Client: The target is a GGDEF domain-containing protein, with this sequence: MSQQPVRISRQHWQALLAELEDARRQRHLVTYRALIERLKLPSPAMQILTAALEHLAALDAHADRPLRSALVISQGASRLPRPGFFECASRLGRFIGASDGFAAASWHAGEVARVFEFEYPEVP

The starting nanobody, numbered sequentially along its chain, is: QVQLVESGGGMVQPGGSLRLSCAASGFTFSDYPMSWVRRAPGKGPEWVSTILWSGSLKYYADSVKGRFTISRDNAKNTLYLQMNSLKPEDTALYYCARGNFFPILEGEEYYWGQGTQVTVSS

The predicted pose of the binder on its target:
Amino acid sequence: MSQQPVRISRQHWQALLAELEDARRQRHLVTYRALIERLKLPSPAMQILTAALEHLAALDAHADRPLRSALVISQGASRLPRPGFFECASRLGRFIGASDGFAAASWHAGEVARVFEFEYPEVP
Amino acid sequence: QVQLVESGGGMVQPGGSLRLSCAASGFTFSDYPMSWVRRAPGKGPEWVSTILWSGSLKYYADSVKGRFTISRDNAKNTLYLQMNSLKPEDTALYYCARGNFFPILEGEEYYWGQGTQVTVSS
Repeated sequence: MSQQPVRISRQHWQALLAELEDARRQRHLVTYRALIERLKLPSPAMQILTAALEHLAALDAHADRPLRSALVISQGASRLPRPGFFECASRLGRFIGASDGFAAASWHAGEVARVFEFEYPEVP
Repeated sequence: QVQLVESGGGMVQPGGSLRLSCAASGFTFSDYPMSWVRRAPGKGPEWVSTILWSGSLKYYADSVKGRFTISRDNAKNTLYLQMNSLKPEDTALYYCARGNFFPILEGEEYYWGQGTQVTVSS
């Protein structure tokens, strides 16, 4: 069975950006589950969300900004993004190390701090 | 105006290889994600692969992972698809497209070339 591209509506994309800006301003992290529920993403919701977050990370990296997608974390004690985020950050040249070790946690904390302090442009 | 011209198609036996090229003009190539899409006889369009700006992120359909490699040369405004271990089901018209397919953002304008035919048969 071949993989199909996932789609995100303009409305859902804009809502995702708004949720992340709200989290940034309040200095909060948000879970994948909370975003899926609040945005009311259709099936396959996790695939849509992770594709959108990877694209956002690529946009931020291209513009030499901190990765806003770092604000989205898995539920659980680690409070880290899914391993796919760290793999994406590594391909973007922003992270080196194992996705579930000390390097990932340390780098993530730094990236979150940079996101909280950065002023992102308004969507045109 | 945006122009995309594919080349490199042809007839090949199963197990063979082909390299497709797409020459881009009329826009700043390095500013855009690029994709390959194919259309087999009697089927609708099927996304094959996407490569982002610098080539740092690449995505593949499950049906081609491990066999196809997407690449780009931003200095030459050219997109490539290296196709190895070709199968009869890879027979299709292959289009170069300007745009991201992972995810598809509703309302985004995509541009296509005319396509290059790939035929895999004994």

Consultant: All the structures and binding effects we discuss are computed predictions, not measurements.

Client: What does L105D do in the binder's CDR3?

Consultant: It greatly reduces predicted binding, so Leu105 stays. The leucine rests against the target's Arg10 and Trp13, whereas the aspartate design has no reliable modelled complex. Aspartate could in principle pair with arginine, but losing a hydrophobic partner for the tryptophan probably costs more.

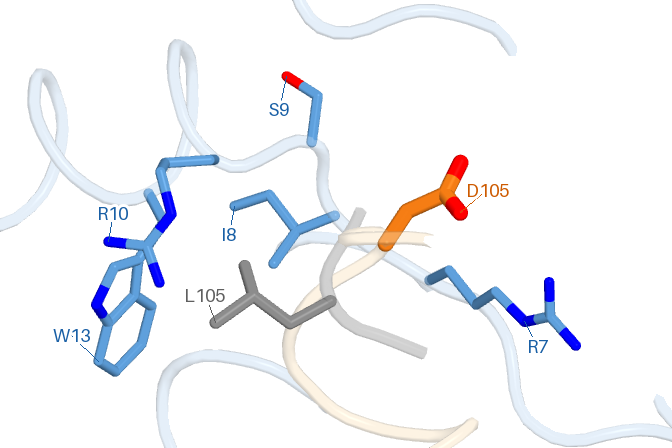
L105D, with the old side chain in gray, the new one in orange, and target residues including Arg10 and Trp13 in blue. The close-ups each come from a single predicted structure, whose polar contacts are dashed; the text follows the consensus of the predictions, so the two can differ.

Client: What about L105I, together with K58I in CDR2?

Consultant: Predicted binding is improved, making this the best design so far. Position 105 keeps the target's Trp13 as a partner and trades Arg10 for Ile8, plausibly a better hydrophobic match. Binder residue 58 only grazes the target's Arg91, as either lysine or isoleucine. Both mutations carry forward, and their contributions cannot be separated.

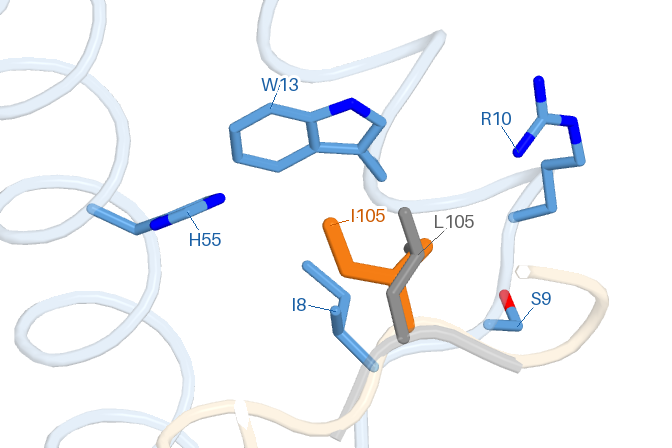
L105I beside the target's Ile8, Arg10 and Trp13.

Client: Suppose we add Y59F in CDR2 and F102P in CDR3.

Consultant: That design is predicted to bind far worse, and neither mutation is kept. The binder's Tyr59 hydrogen-bonds to the target's Glu54, while Phe102 lies against the target's Gln4 and Pro5. Y59F removes a hydroxyl, and F102P removes both an aromatic ring and a backbone NH. Either could explain why no convincing complex emerges.

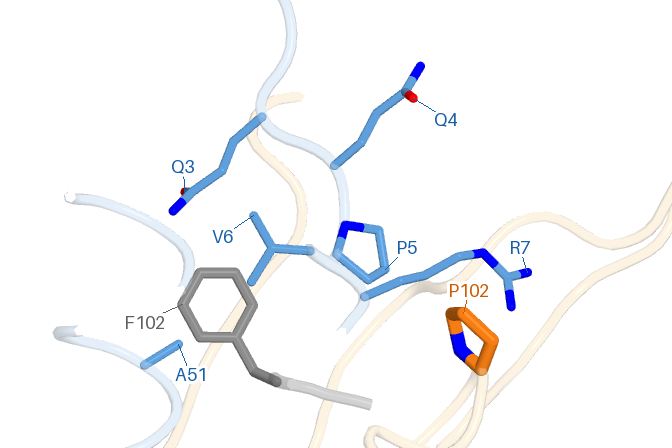
F102P, overlaid on the earlier design's pose, near the target's Gln4, Pro5 and Val6.

Client: How do I104Q and I105Q fare in CDR3?

Consultant: The pair is predicted to be severely damaging, so both isoleucines stay. The binder's Ile104 touches the target's Pro5 and Arg7, and its backbone pairs with Val6 and Ile8 like a neighbouring strand. The binder's Ile105 covers the target's Ile8 and Trp13. With glutamines, the binder's placement becomes uncertain, perhaps because polar amides suit these surfaces poorly.

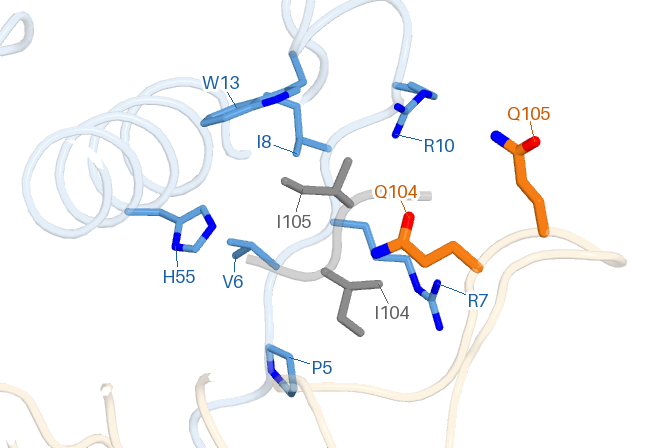
I104Q and I105Q on the earlier pose, with target residues including Pro5, Arg7, Ile8 and Trp13.

Client: And W53H, in CDR2?

Consultant: It is predicted to be advantageous and joins the best design so far. Trp53 spans His55, Ala58, Leu59 and His62 on a target helix, and histidine keeps only Ala58 and His62. Elsewhere, the binder's Asp31 gains a hydrogen bond to the target's His62, and the binder's Ser56 now meets the target's Leu92. The smaller ring may let the surrounding loops settle closer.

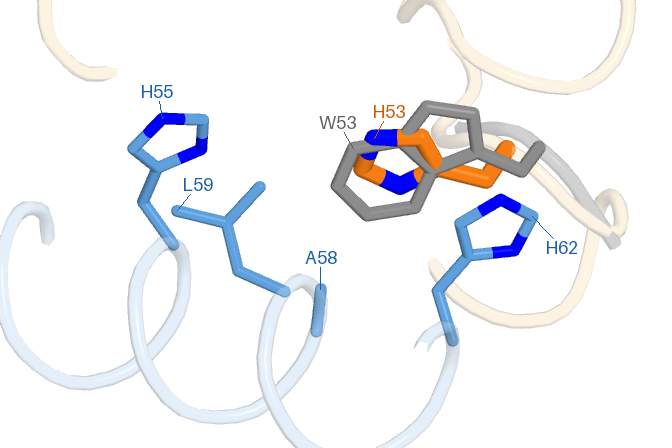
W53H facing the target's His55, Ala58, Leu59 and His62.

Client: With His53 in place, what does N100E do in CDR3?

Consultant: Predicted binding is sharply reduced, and Asn100 is retained. This asparagine both hydrogen-bonds to and leans on the target's His55. Glutamate yields no dependable bound arrangement. It is longer, charged and unable to donate a side-chain hydrogen bond, so it may not reproduce the small amide's fit.

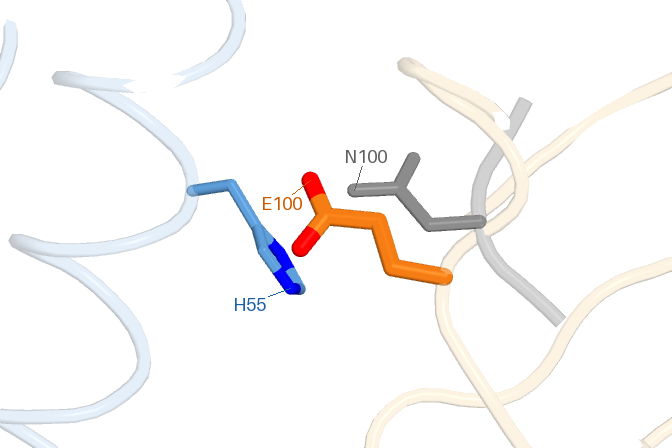
N100E next to the target's His55.

Client: Further along CDR3, what about G107P with E108Q?

Consultant: The design is predicted to bind much worse and is set aside. The binder's Gly107 just brushes the target's Arg10, while Glu108 forms a salt bridge with that arginine. Glutamine gives up the charge and proline restricts the backbone. Either might matter, but the new complex is too uncertain to interpret.

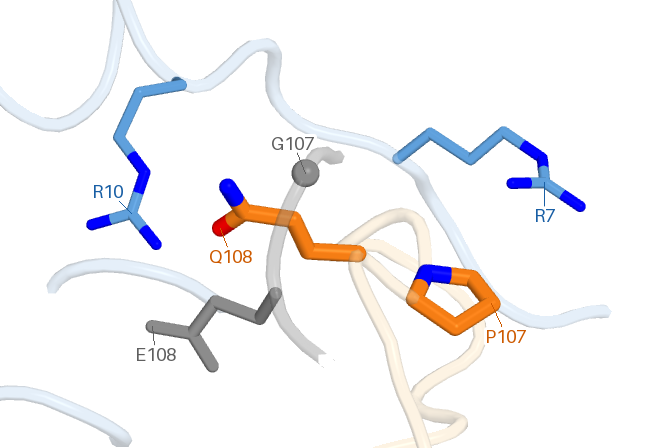
G107P and E108Q on the earlier pose, with the target's Arg7 and Arg10.

Client: What if only the glycine changes, as G107L?

Consultant: Predicted binding is again greatly reduced, so Gly107 stays. Its glancing contact with the target's Arg10 does not explain this, and the leucine design offers no trustworthy contacts. Possibly the loop needs a backbone shape that glycine adopts most easily.

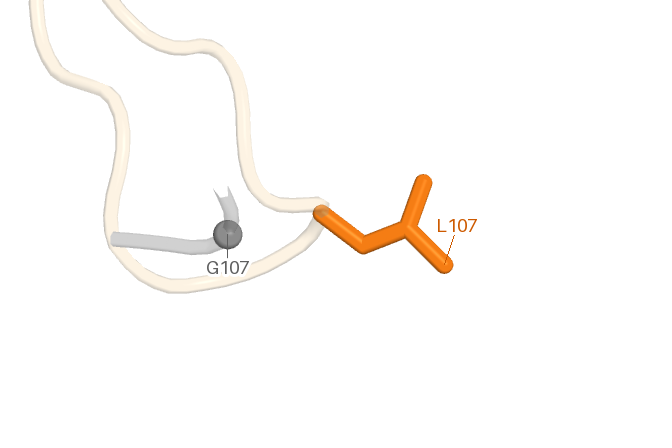
G107L on the earlier pose, with no target residue close enough to be drawn.

Client: How does CDR3 respond to N100F plus I104L?

Consultant: Together they are predicted to be very damaging, and both are dropped. Phenylalanine cannot replace Asn100's hydrogen bond to the target's His55. Leucine moves the branch point of the side chain lying against the target's Pro5 and Arg7. No clear binding mode remains, and this design alone cannot tell us which mutation is responsible.

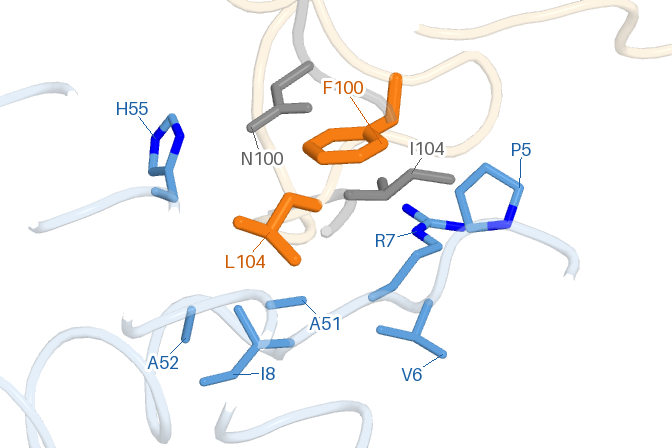
N100F and I104L among target residues including Pro5, Arg7 and His55.

Client: What happens with S56L in CDR2 and I105Y in CDR3?

Consultant: This design is predicted to bind far worse, so neither carries forward. In the best design so far, Ser56 touches the target's Leu92, and Ile105 nestles among the target's Ile8, Arg10 and Trp13. Both replacements are bulkier, so crowding at either site could explain the lack of a credible complex.

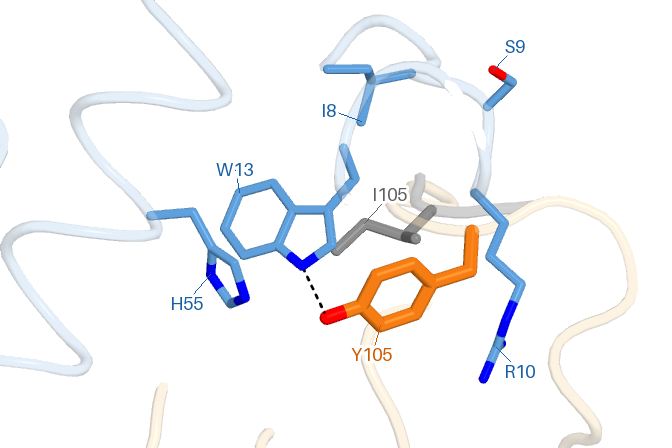
I105Y near the target's Ile8, Arg10 and Trp13.

Client: And N100F by itself?

Consultant: That mutation alone greatly reduces predicted binding, and it is discarded. The binder has no settled position once a large nonpolar ring replaces the amide bonded to the target's His55. Since glutamate also fares badly, the site seems to favor asparagine's particular size and hydrogen bonding.

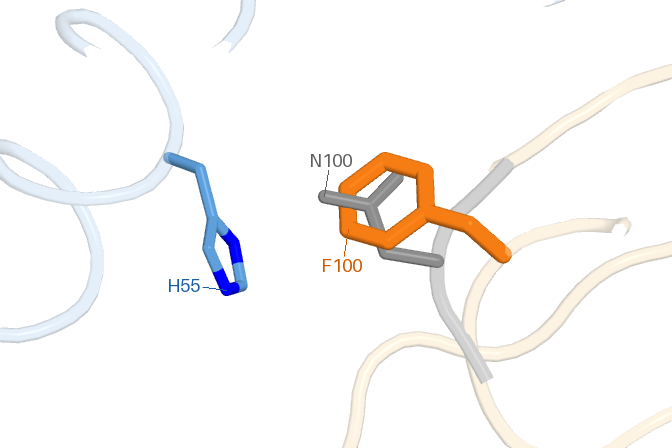
N100F on the earlier pose, beside the target's His55.

Client: What comes of combining L52T in CDR2 with G107Y in CDR3?

Consultant: Predicted binding is steeply reduced, so Leu52 and Gly107 both stay. They make only faint contact with the target's Ala58 and Arg10, respectively, which does not account for the new design's uncertain placement. Every design lacking Gly107 fares badly, so losing the glycine is a plausible cause, but the effect of L52T alone is unknown.

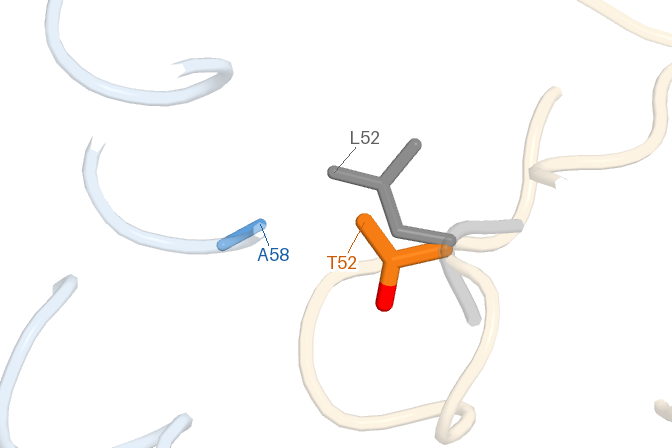
L52T on the earlier pose, near the target's Ala58.

Client: Also in CDR2, what does Y59N do?

Consultant: It is predicted to be highly damaging, leaving no well-defined complex, so Tyr59 remains. Asparagine can form hydrogen bonds, but it is probably too short to reach the target's Glu54 as tyrosine does. A polar group helps only if the side chain holds it in a suitable place.

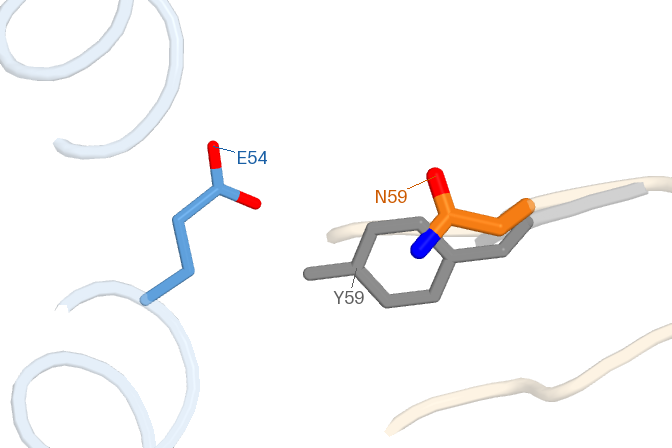
Y59N on the earlier pose, with the target's Glu54.

Client: What about I104L on its own?

Consultant: Predicted binding is much reduced, and Ile104 is kept. Leucine is just as large and similarly hydrophobic, yet gives no reliable fit. Isoleucine branches closer to the backbone and favors extended strands, which may support its pairing with the target's Val6 and Ile8. The earlier glutamine lacks that branching too.

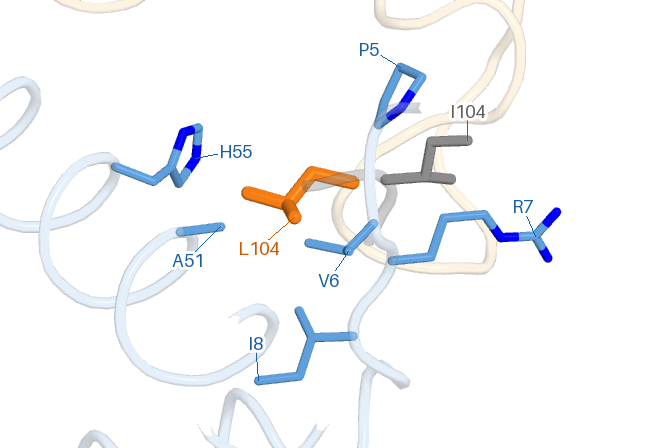
I104L alongside the target's Pro5, Val6, Arg7 and Ile8.

Client: One residue earlier in CDR3, how does P103N fare?

Consultant: The design is predicted to bind far worse and is not taken forward. Pro103 sits between the target's strand, at Val6 and Ile8, and its helix, at Ala51, Ala52 and His55. The asparagine design cannot be placed with confidence. Burying an amide in this largely nonpolar pocket would probably leave it short of hydrogen-bond partners.

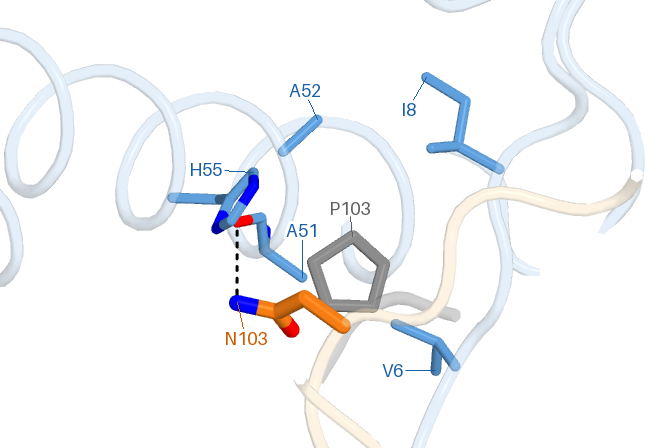
P103N amid the target's Val6, Ile8, Ala51, Ala52 and His55.

Client: And P103L at the same position?

Consultant: Predicted binding is greatly improved, and this becomes the best design so far. Leucine touches the same target residues as proline. The binder's Phe102 gains a backbone hydrogen bond with the target's Val6, while the binder's Asn100 loses its packing against His55 but keeps the hydrogen bond. Leucine may fill the pocket better and free the backbone to pair with the strand. Removing proline is evidently not enough, since asparagine does that too, so hydrophobic character probably matters.

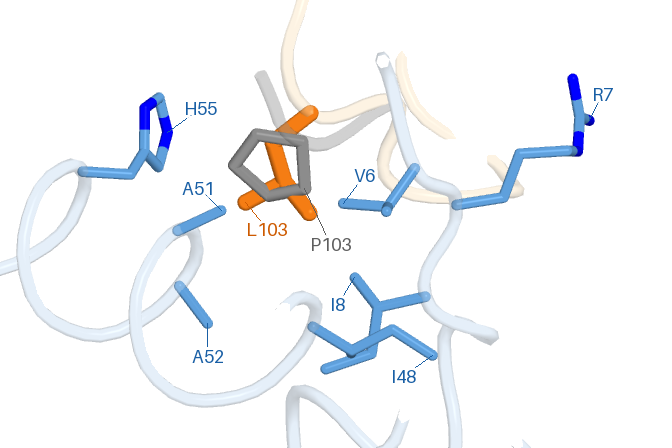
P103L surrounded by target residues including Val6, Ile8, Ala51, Ala52 and His55.

Client: Which design is best overall?

Consultant: The one carrying W53H, K58I, P103L and L105I. It is predicted to bind far better than the start, with a confidently modelled interface. Its sequence is: QVQLVESGGGMVQPGGSLRLSCAASGFTFSDYPMSWVRRAPGKGPEWVSTILHSGSLIYYADSVKGRFTISRDNAKNTLYLQMNSLKPEDTALYYCARGNFFLIIEGEEYYWGQGTQVTVSS

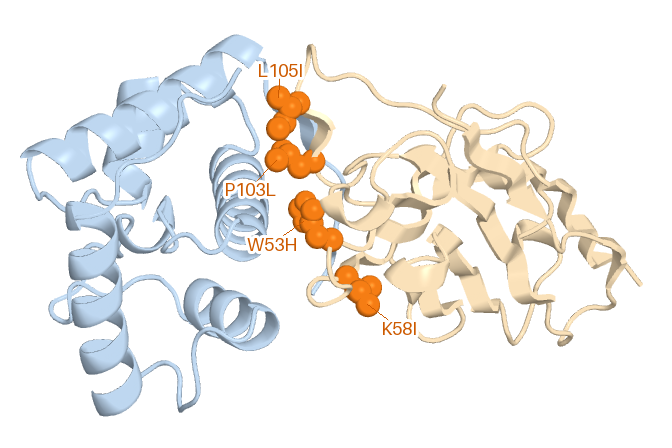
The whole final complex, with the target in pale blue, the binder in pale orange, and W53H, K58I, P103L and L105I as orange spheres.

Client: So what does this target want from a binder?

Consultant: The predictions favor a CDR3 that runs alongside the target's strand, with the binder's Phe102, Ile104 and Glu106 making backbone hydrogen bonds to the target's Val6 and Ile8. The preferred side chains here are hydrophobic and particular in shape: leucine at 103 between strand and helix, isoleucine at 104, and an aliphatic residue at 105 against the target's Trp13.

Along the target's helix, they favor asparagine at binder position 100 for the target's His55, tyrosine at 59 to reach its Glu54, and histidine over tryptophan at 53, beside its Ala58 and His62.

They argue against polar or charged side chains at binder positions 103 to 105, and against giving up the hydrogen bonds of Tyr59 or Asn100. They also favor keeping Ile104, even over the very similar leucine, and Gly107, despite how little of the target it touches.